Designing a nanobody against a bacterial HTH hxlR-type domain-containing protein

The target, an HTH hxlR-type domain-containing protein: MQQVPYVCGLAPAIDVISGKWKALLLWAIAEKPCRFGELKRAVPGITEKMLIQHLRELEADGIVHREVFHEIPPKVVYSATELGASLNKALEPLGAWGDAHITEISARRQRKASAISHGSESM

The starting nanobody, numbered sequentially rather than by an antibody scheme: QVQLVESGGGLVQAGDSLRLSCAASGRTFGIVLLGWFRQAPGKERERVASIAVITDATDYADSVKGRFTISRDNAKRTLYLQMNTLKPEDTAVYYCAAQTVRFRTYWGQGTQVTVSS

Computed backbone of the complex, before any changes:
């Protein structure tokens, strides 16, 4: 069975950082190498299960590198690869766009939610 | 990067309510925790309430639990603290704070709340 190829480069970039946690994790890791516990504290509300899953996915995509240092007890550190650092830099203008427009986007979503609720009541 | 401006402080009597506001402007990407802190004269600054940006999970200091409510309005980029049943010991300068995923904390200039007996 054939895989559907990506149509353009934007789709794989978005897929790599999809969800509410991965972009934040990459942003933290790109500053400096981080241990698992540091990342968990850095993103309040993420569960250990989700953090493990996202780190595995980022590693599999070549974005994050997981290294084990031979000491007692073993030290595990996550760092950004060159690919991951380049993706993180590419995300900066998208973040700036979000900051500039979040108020308007949020307001439009509130109006849409009101319109749906009003229309439902009319039915 | 992010700028935080508090408002809504003032002089009230014990038992009264006040609502504090914190308007955020500038860059907010990477902010994962918002909170209210307070500092009474001669005391260390203490956390009053916090809210996790992604989950909306809240946490309160024991001294304000049940009386204070933290909330936010993303459309207005504003954080709120509803303070009910105010006591003289709630008298302090109240600060809005935002923490990034890189553990950088940004502070507002503070707003004075004074509760007279």
């Amino acid at each position: 069975m054939q895989q559907v190829p990506y149509v353009c480069g934007l789709a794989p970039a978005i897929d790599v950082i999809s969800g509410k946690w991965k972009a934040l994790l990459l942003w933290a890791i790109a500053e400096k190498p981080c241990r698992f516990g540091e990342l968990k504290r850095a993103v309040p509300g993420i569960t250990e299960k989700m953090l493990i899953q996202h780190l595995r996915e980022l590693e599999a995509d070549g974005i994050v590198h997981r290294e084990v240092f031979h000491e007692i007890p073993p030290k595990v550190v996550y760092s950004a690869t060159e690919l991951g650092a380049s993706l993180n830099k590419a995300l900066e203008p998208l973040g700036a766009w979000g900051d500039a427009h979040i108020t308007e986007i949020s307001a439009r979503r509130q109006r849409k939610a009101s319109a749906i609720s009003h229309g439902s009541e009319s039915m | 990067q992010v700028q935080l401006v508090e408002s809504g402080g003032g002089l009230v009597q014990a038992g009264d309510s006040l609502r504090l506001s914190c308007a955020a402007s500038g860059r907010t990407f990477g902010i994962v925790l918002l909170g209210w802190f307070r500092q009474a004269p001669g005391k260390e600054r203490e956390r009053v309430a916090s809210i996790a940006v992604i989950t909306d999970a809240t946490d309160y200091a024991d001294s304000v639990k049940g009386r204070f409510t933290i909330s936010r309005d993303n459309a207005k980029r504003t954080l709120y603290l509803q303070m009910n049943t105010l006591k003289p010991e709630d008298t302090a300068v109240y600060y809005c704070a935002a923490q990034t995923v890189r553990f950088r904390t940004y502070w507002g200039q503070g707003t004075q709340v004074t509760v007279s007996s």

The structures and binding effects described here, however plausible, were predicted rather than measured.

Round 1. Our model estimated that Val101 to Ile with Phe103 to His, both in the binder's CDR3 loop, diminished binding. Val101 had rested against target Trp27, Ala28 and Ala42, and Phe103 against target Arg41 and Ala42, but the variant could not be placed reliably. Isoleucine may have crowded a tight site, or histidine may have been too polar. The starting design remained the template, the best design so far and the basis for the next mutation.

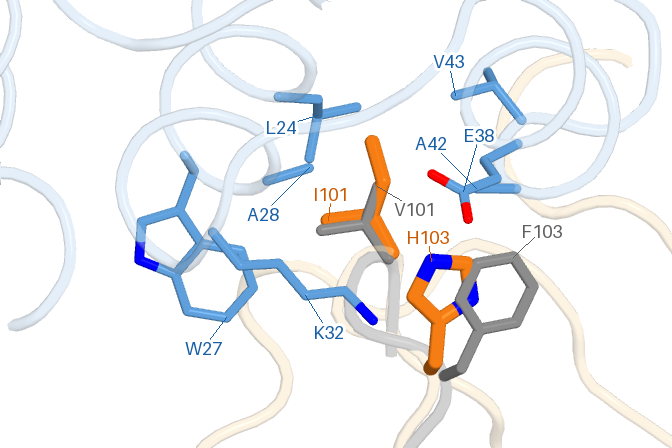
Val101 to Ile and Phe103 to His near target Trp27, Ala28 and Ala42, with old side chains gray, new ones orange and target residues blue. Here and below, any dashes link polar atoms that lie close in one sampled model; the text goes by what most predictions agree on, which may be fewer bonds.

Round 2. Taken alone, Arg27 to Asn in CDR1 gave a variant expected to bind less tightly than the template. The arginine had only grazed target Trp27 and Asp99, yet without it the binding geometry became uncertain. Such light contacts did not explain the loss, although attraction to the acidic Asp99 may have mattered. Arginine stayed.

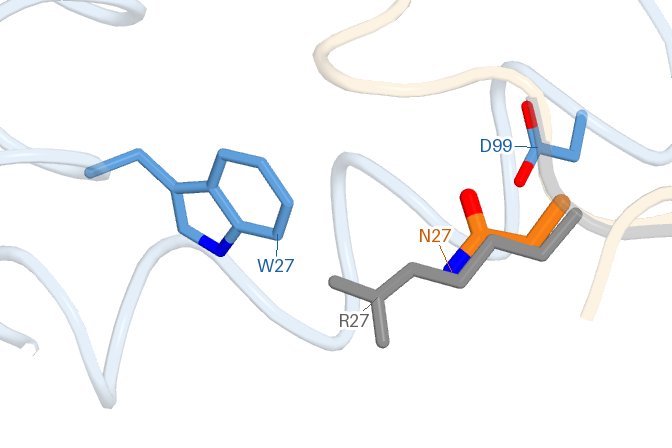
Arg27 to Asn, beside target Trp27 and Asp99.

Round 3. The Thr100 to Asp variant, altered in CDR3, was essentially unchanged in predicted binding. Threonine had leaned on target Trp27, whereas aspartate made no lasting contact, which suggested that the threonine contributed little. The template was left as it was.

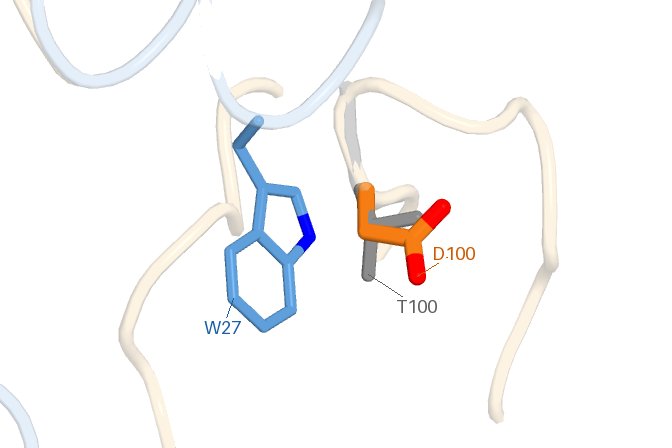
Thr100 to Asp, beside target Trp27.

Round 4. With Arg27 to Tyr and Val32 to Leu, both in CDR1, modelled binding went down sharply. Arg27 had brushed target Trp27 and Asp99, while Val32 had sat against the nonpolar target residues Leu24 and Pro44. No dependable complex emerged for the variant. The lost charge, the longer leucine or both could have been responsible, and neither mutation was kept.

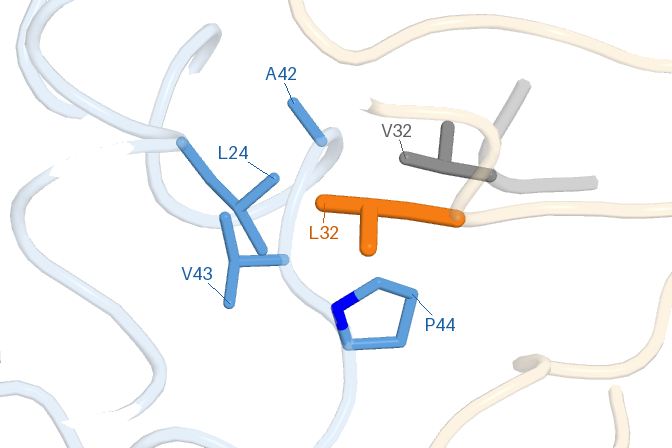
Val32 to Leu, near target Leu24 and Pro44.

Round 5. Our model estimated that Gly26 to Met in CDR1 with Thr55 to His in CDR2 weakened binding. Gly26 had lain just within reach of target Asp99, and Thr55 had fitted against target Trp21 and Gly45. The variant's position was unresolved. Losing glycine's flexibility or introducing a bulky ring might have disturbed the fit, and the pair was discarded.

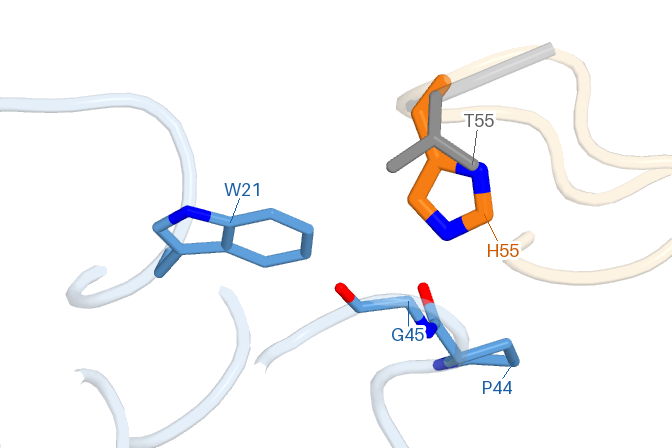
Thr55 to His, near target Trp21, Pro44 and Gly45.

Round 6. On its own, Thr28 to Lys in CDR1 was predicted to give looser binding than the template. Thr28 had hydrogen-bonded to target Asp99 through both backbone and side chain, and the lysine variant found no convincing placement. A positive charge might seem a natural partner for aspartate, but a short, well-positioned hydroxyl apparently suited it better. Threonine was retained.

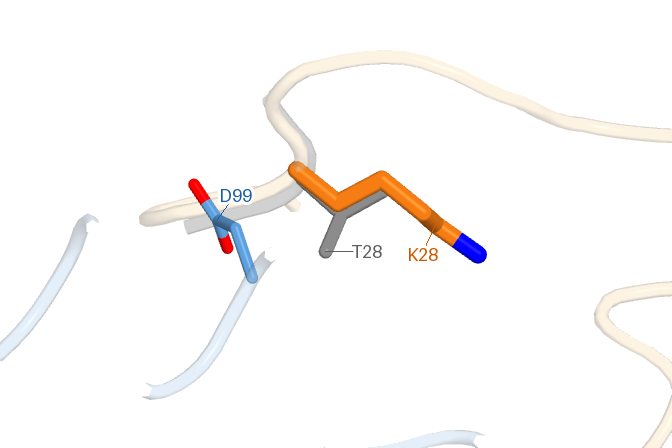
Thr28 to Lys, beside target Asp99.

Round 7. The Gln99 to Arg variant, changed in CDR3, had improved predicted binding. Glutamine had made no consistent contact, whereas the longer arginine lightly reached target Arg41, Ala42 and Pro44. Its reach and its ability to donate hydrogen bonds may have suited the backbone there, though these faint contacts explained little. This variant became the template.

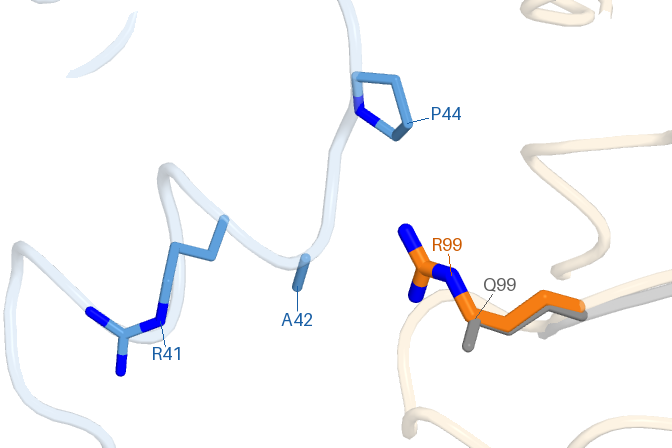
Gln99 to Arg, near target Arg41, Ala42 and Pro44.

Round 8. With Ala52 to Glu in CDR2 and Thr100 to Glu in CDR3, computed binding went up. Glu52 pressed against target Pro44, which alanine had only skimmed, while binder Leu33 lost its contact with that proline. Glu100 replaced threonine's packing against target Trp27 with a hydrogen bond, plausibly because a carboxylate can accept one from the indole NH. Either mutation could have supplied the gain, and both entered the template.

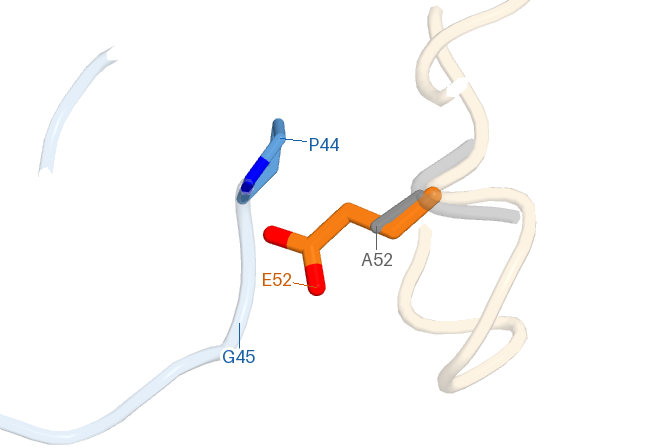
Ala52 to Glu, beside target Pro44 and Gly45.

Round 9. Our model estimated that Glu100 to Asp with Val101 to Ala, neighbours in CDR3, boosted binding. Asp100 lay against target Trp27 instead of hydrogen-bonding to it. Ala101 also met Trp27 but gave up valine's contacts with target Ala28 and Ala42. The contacts alone did not explain the gain, although shorter side chains may have let the loop settle more comfortably. Both mutations were carried forward.

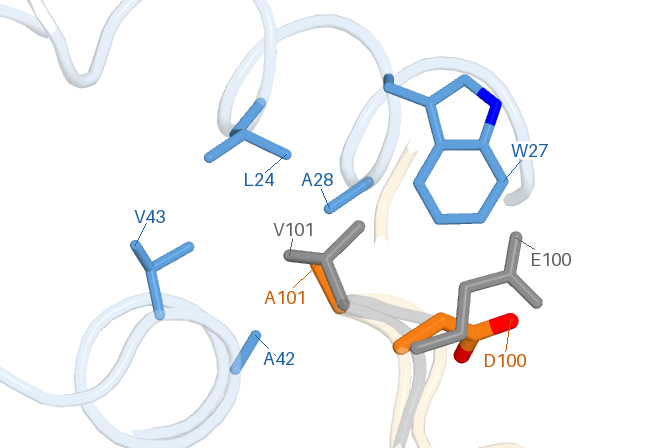
Glu100 to Asp and Val101 to Ala, near target Trp27, Ala28 and Ala42.

Round 10. Taken together, Arg102 to Lys and Phe103 to Tyr in CDR3 gave a variant expected to bind less tightly than the template. Lys102 still lay along target Trp27 and Glu31 and formed a salt bridge with the latter, but lacked arginine's hydrogen bond to the Trp27 backbone. Tyr103 kept the contacts with target Arg41 and Ala42 and added hydrogen bonds to the backbone of target Glu38 and Ala42. Elsewhere, binder Arg104 lost its salt bridge to target Glu31, and binder Arg77, in the framework, parted from target Thr103. The losses apparently outweighed the new bonds, and the template stood.

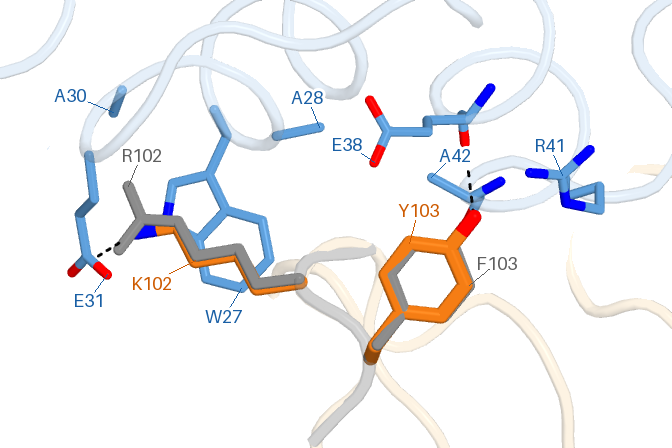
Arg102 to Lys and Phe103 to Tyr, near target Trp27, Glu31, Glu38, Arg41 and Ala42.

Round 11. The variant with Ile54 to Gly in CDR2 and Arg99 to Lys in CDR3 had impaired predicted binding. Ile54 had covered target Lys20, Trp21 and Leu24, whereas glycine offered only a backbone hydrogen bond to Lys20. Arg99 by now donated a hydrogen bond to the backbone of target Arg41, but lysine held no stable contact. Binder Ala101 gained contacts with target Leu24 and Ala42, while binder Arg77 lost target Thr103. Either the missing hydrophobic cover or the missing arginine bond could have been costly, and both mutations were dropped.

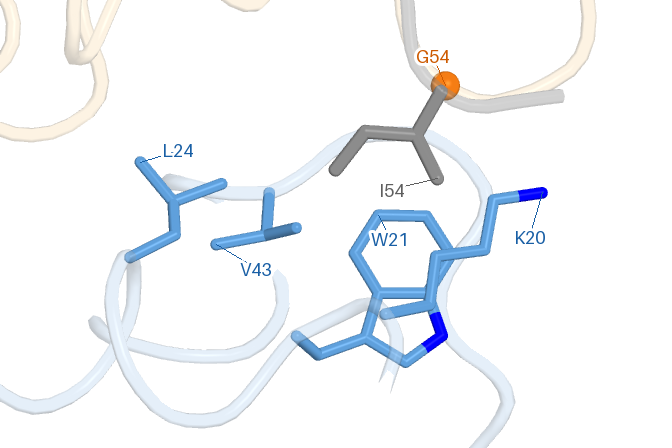
Ile54 to Gly, near target Lys20, Trp21 and Leu24.

Round 12. With Gly26 to Phe and Gly30 to Leu in CDR1, modelled binding fell steeply. Phe26, like glycine, scarcely met target Asp99. Leu30 settled on target Trp27, where glycine had only grazed that ring and target Leu24. Binder Thr28 lost a hydrogen bond to target Asp99, and binder Arg77 traded packing for a hydrogen bond at target Thr103. One or both glycines may have permitted a loop shape that positioned Thr28, and both stayed.

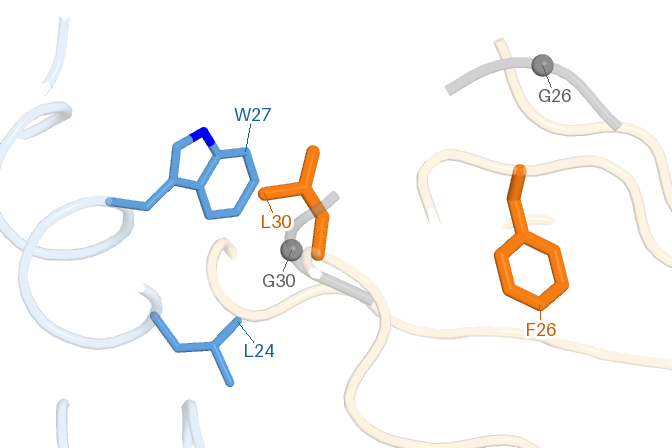
Gly26 to Phe and Gly30 to Leu, with target Leu24 and Trp27.

Round 13. Our model estimated that Arg102 to Met in CDR3 greatly diminished binding. Arginine had stretched along target Trp27 and Glu31 and hydrogen-bonded to the Trp27 backbone. With methionine, no reliable arrangement was found. Methionine is also long and flexible, so the result pointed to arginine's charged, hydrogen-bonding tip as the important feature. The template kept Arg102.

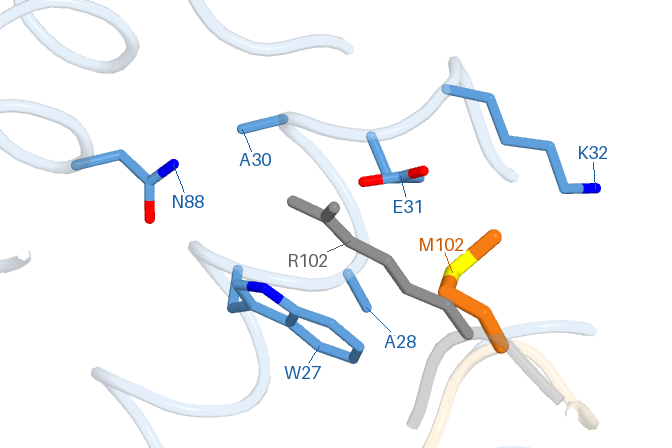
Arg102 to Met, near target Trp27 and Glu31.

Round 14. As a pair, Gly30 to Ser in CDR1 and Glu52 to Val in CDR2 were predicted to give weaker binding than the template. Ser30 met target Trp27 more fully than glycine had, and Val52 preserved glutamate's contact with target Pro44. Binder Phe29 gained a backbone hydrogen bond to target Asp99, while binder Arg77 slipped off target Thr103. These shifts offered no clear explanation, and neither mutation was adopted.

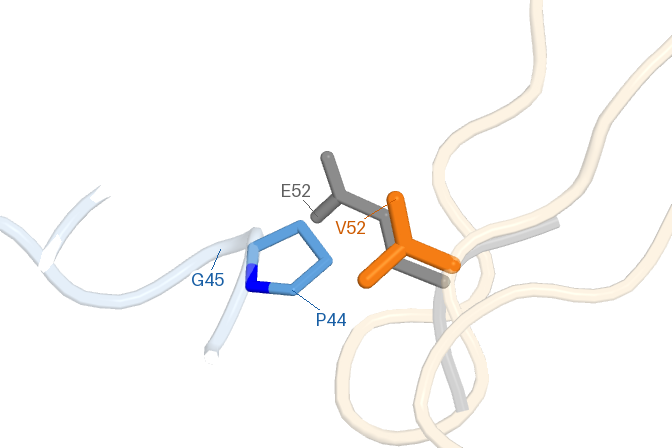
Glu52 to Val, beside target Pro44 and Gly45.

Round 15. The variant with Ile54 to Leu in CDR2 and Ala101 to Val in CDR3 was severely impaired in computed binding. Leu54 still covered target Lys20, Trp21 and Leu24 and added a backbone hydrogen bond to Lys20. Val101 reached target Ala28 as well as Trp27. In the binder's framework, however, Asp73 lost its hydrogen bond to target Gln110, and Arg77 its contact with target Thr103. Altered branching or added bulk may have tilted the whole nanobody, and the pair was set aside.

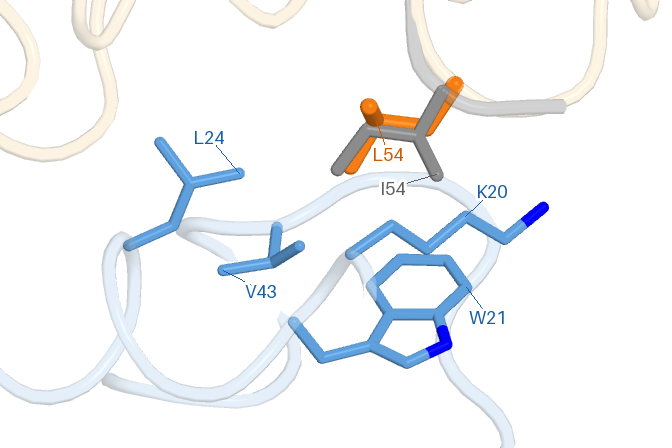
Ile54 to Leu, near target Lys20, Trp21 and Leu24.

Round 16. With Val32 to Glu in CDR1, predicted binding dropped far below the template's. Valine had nestled against target Leu24 and Pro44, and the variant could not be positioned with any certainty. Burying a carboxylate against nonpolar side chains strips away its water without supplying a partner, which probably explained the loss. Valine stayed.

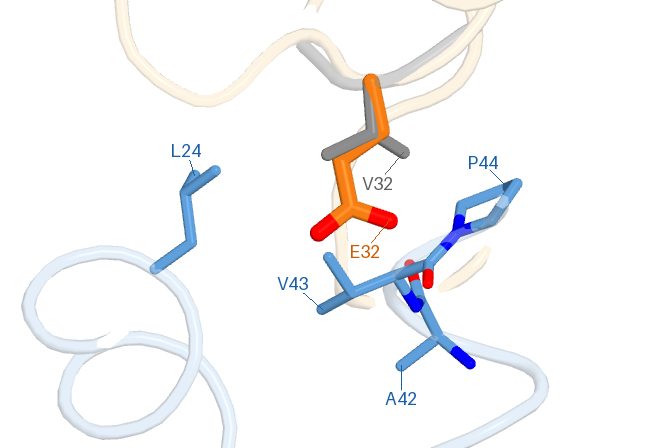
Val32 to Glu, with the variant laid onto the earlier design's pose, near target Leu24 and Pro44.

Round 17. Our model estimated that Arg102 to Ala with Phe103 to Tyr in CDR3 reduced binding drastically. The original residues had engaged target Trp27 and Glu31, and target Arg41 and Ala42, respectively, and the variant had no well-defined binding mode. Given round 13, losing arginine was the likelier cause, although tyrosine's share was not isolated. The template was unchanged.

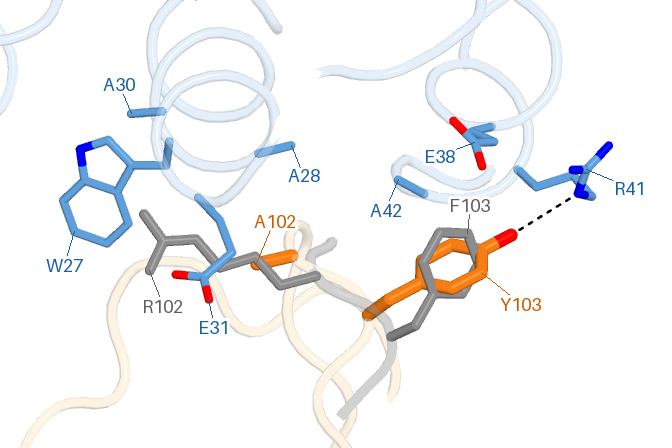
Arg102 to Ala and Phe103 to Tyr, near target Trp27, Glu31, Arg41 and Ala42.

The best design came from round 9 and was predicted to bind far better than the start. It carried Ala52 to Glu, Gln99 to Arg, Thr100 to Asp and Val101 to Ala.

Its sequence: QVQLVESGGGLVQAGDSLRLSCAASGRTFGIVLLGWFRQAPGKERERVASIEVITDATDYADSVKGRFTISRDNAKRTLYLQMNTLKPEDTAVYYCAARDARFRTYWGQGTQVTVSS

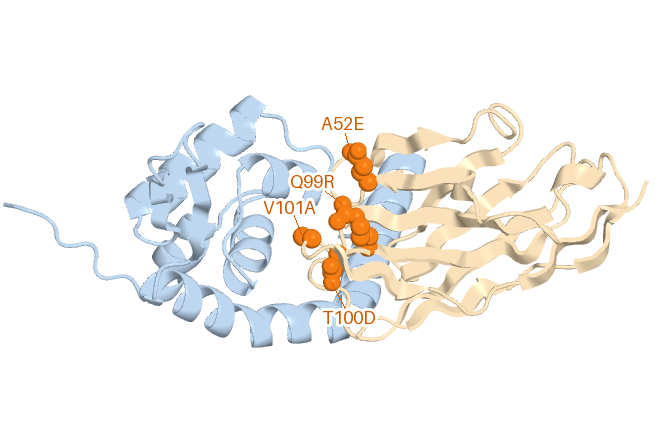
The whole final complex, with the target pale blue, the binder pale orange and the side chains that differ from the start as orange spheres.

The predictions favored a binder that gathered around target Trp27, using Phe29, Asp100, Ala101 and especially Arg102, whose every replacement accompanied a loss. A small residue seemed preferable at binder position 101, though it was never varied alone, and aspartate at 100 had been neutral by itself. Nearby, the favored design had Arg99 reaching the backbone of target Arg41, Phe103 against target Arg41 and Ala42, and Arg104 paired with target Glu31.

The predictions also favored branched hydrophobic residues around target Leu24, namely binder Val32 and Ile54, flanked by Glu52 on target Pro44 and Thr55 on target Trp21. Target Asp99 was held by the hydroxyl of binder Thr28 and the charge of binder Arg77, while framework Ala75 and Asp73 extended the interface to target Ser106, Ala107 and Gln110. The clearest things to avoid in the binder were a negative charge at 32, lysine at 28 and loss of arginine at 27 or 102. Paired mutations also cautioned against replacing binder Gly26, Gly30, Ile54 or Phe103, and against gaining local contacts at the expense of those elsewhere.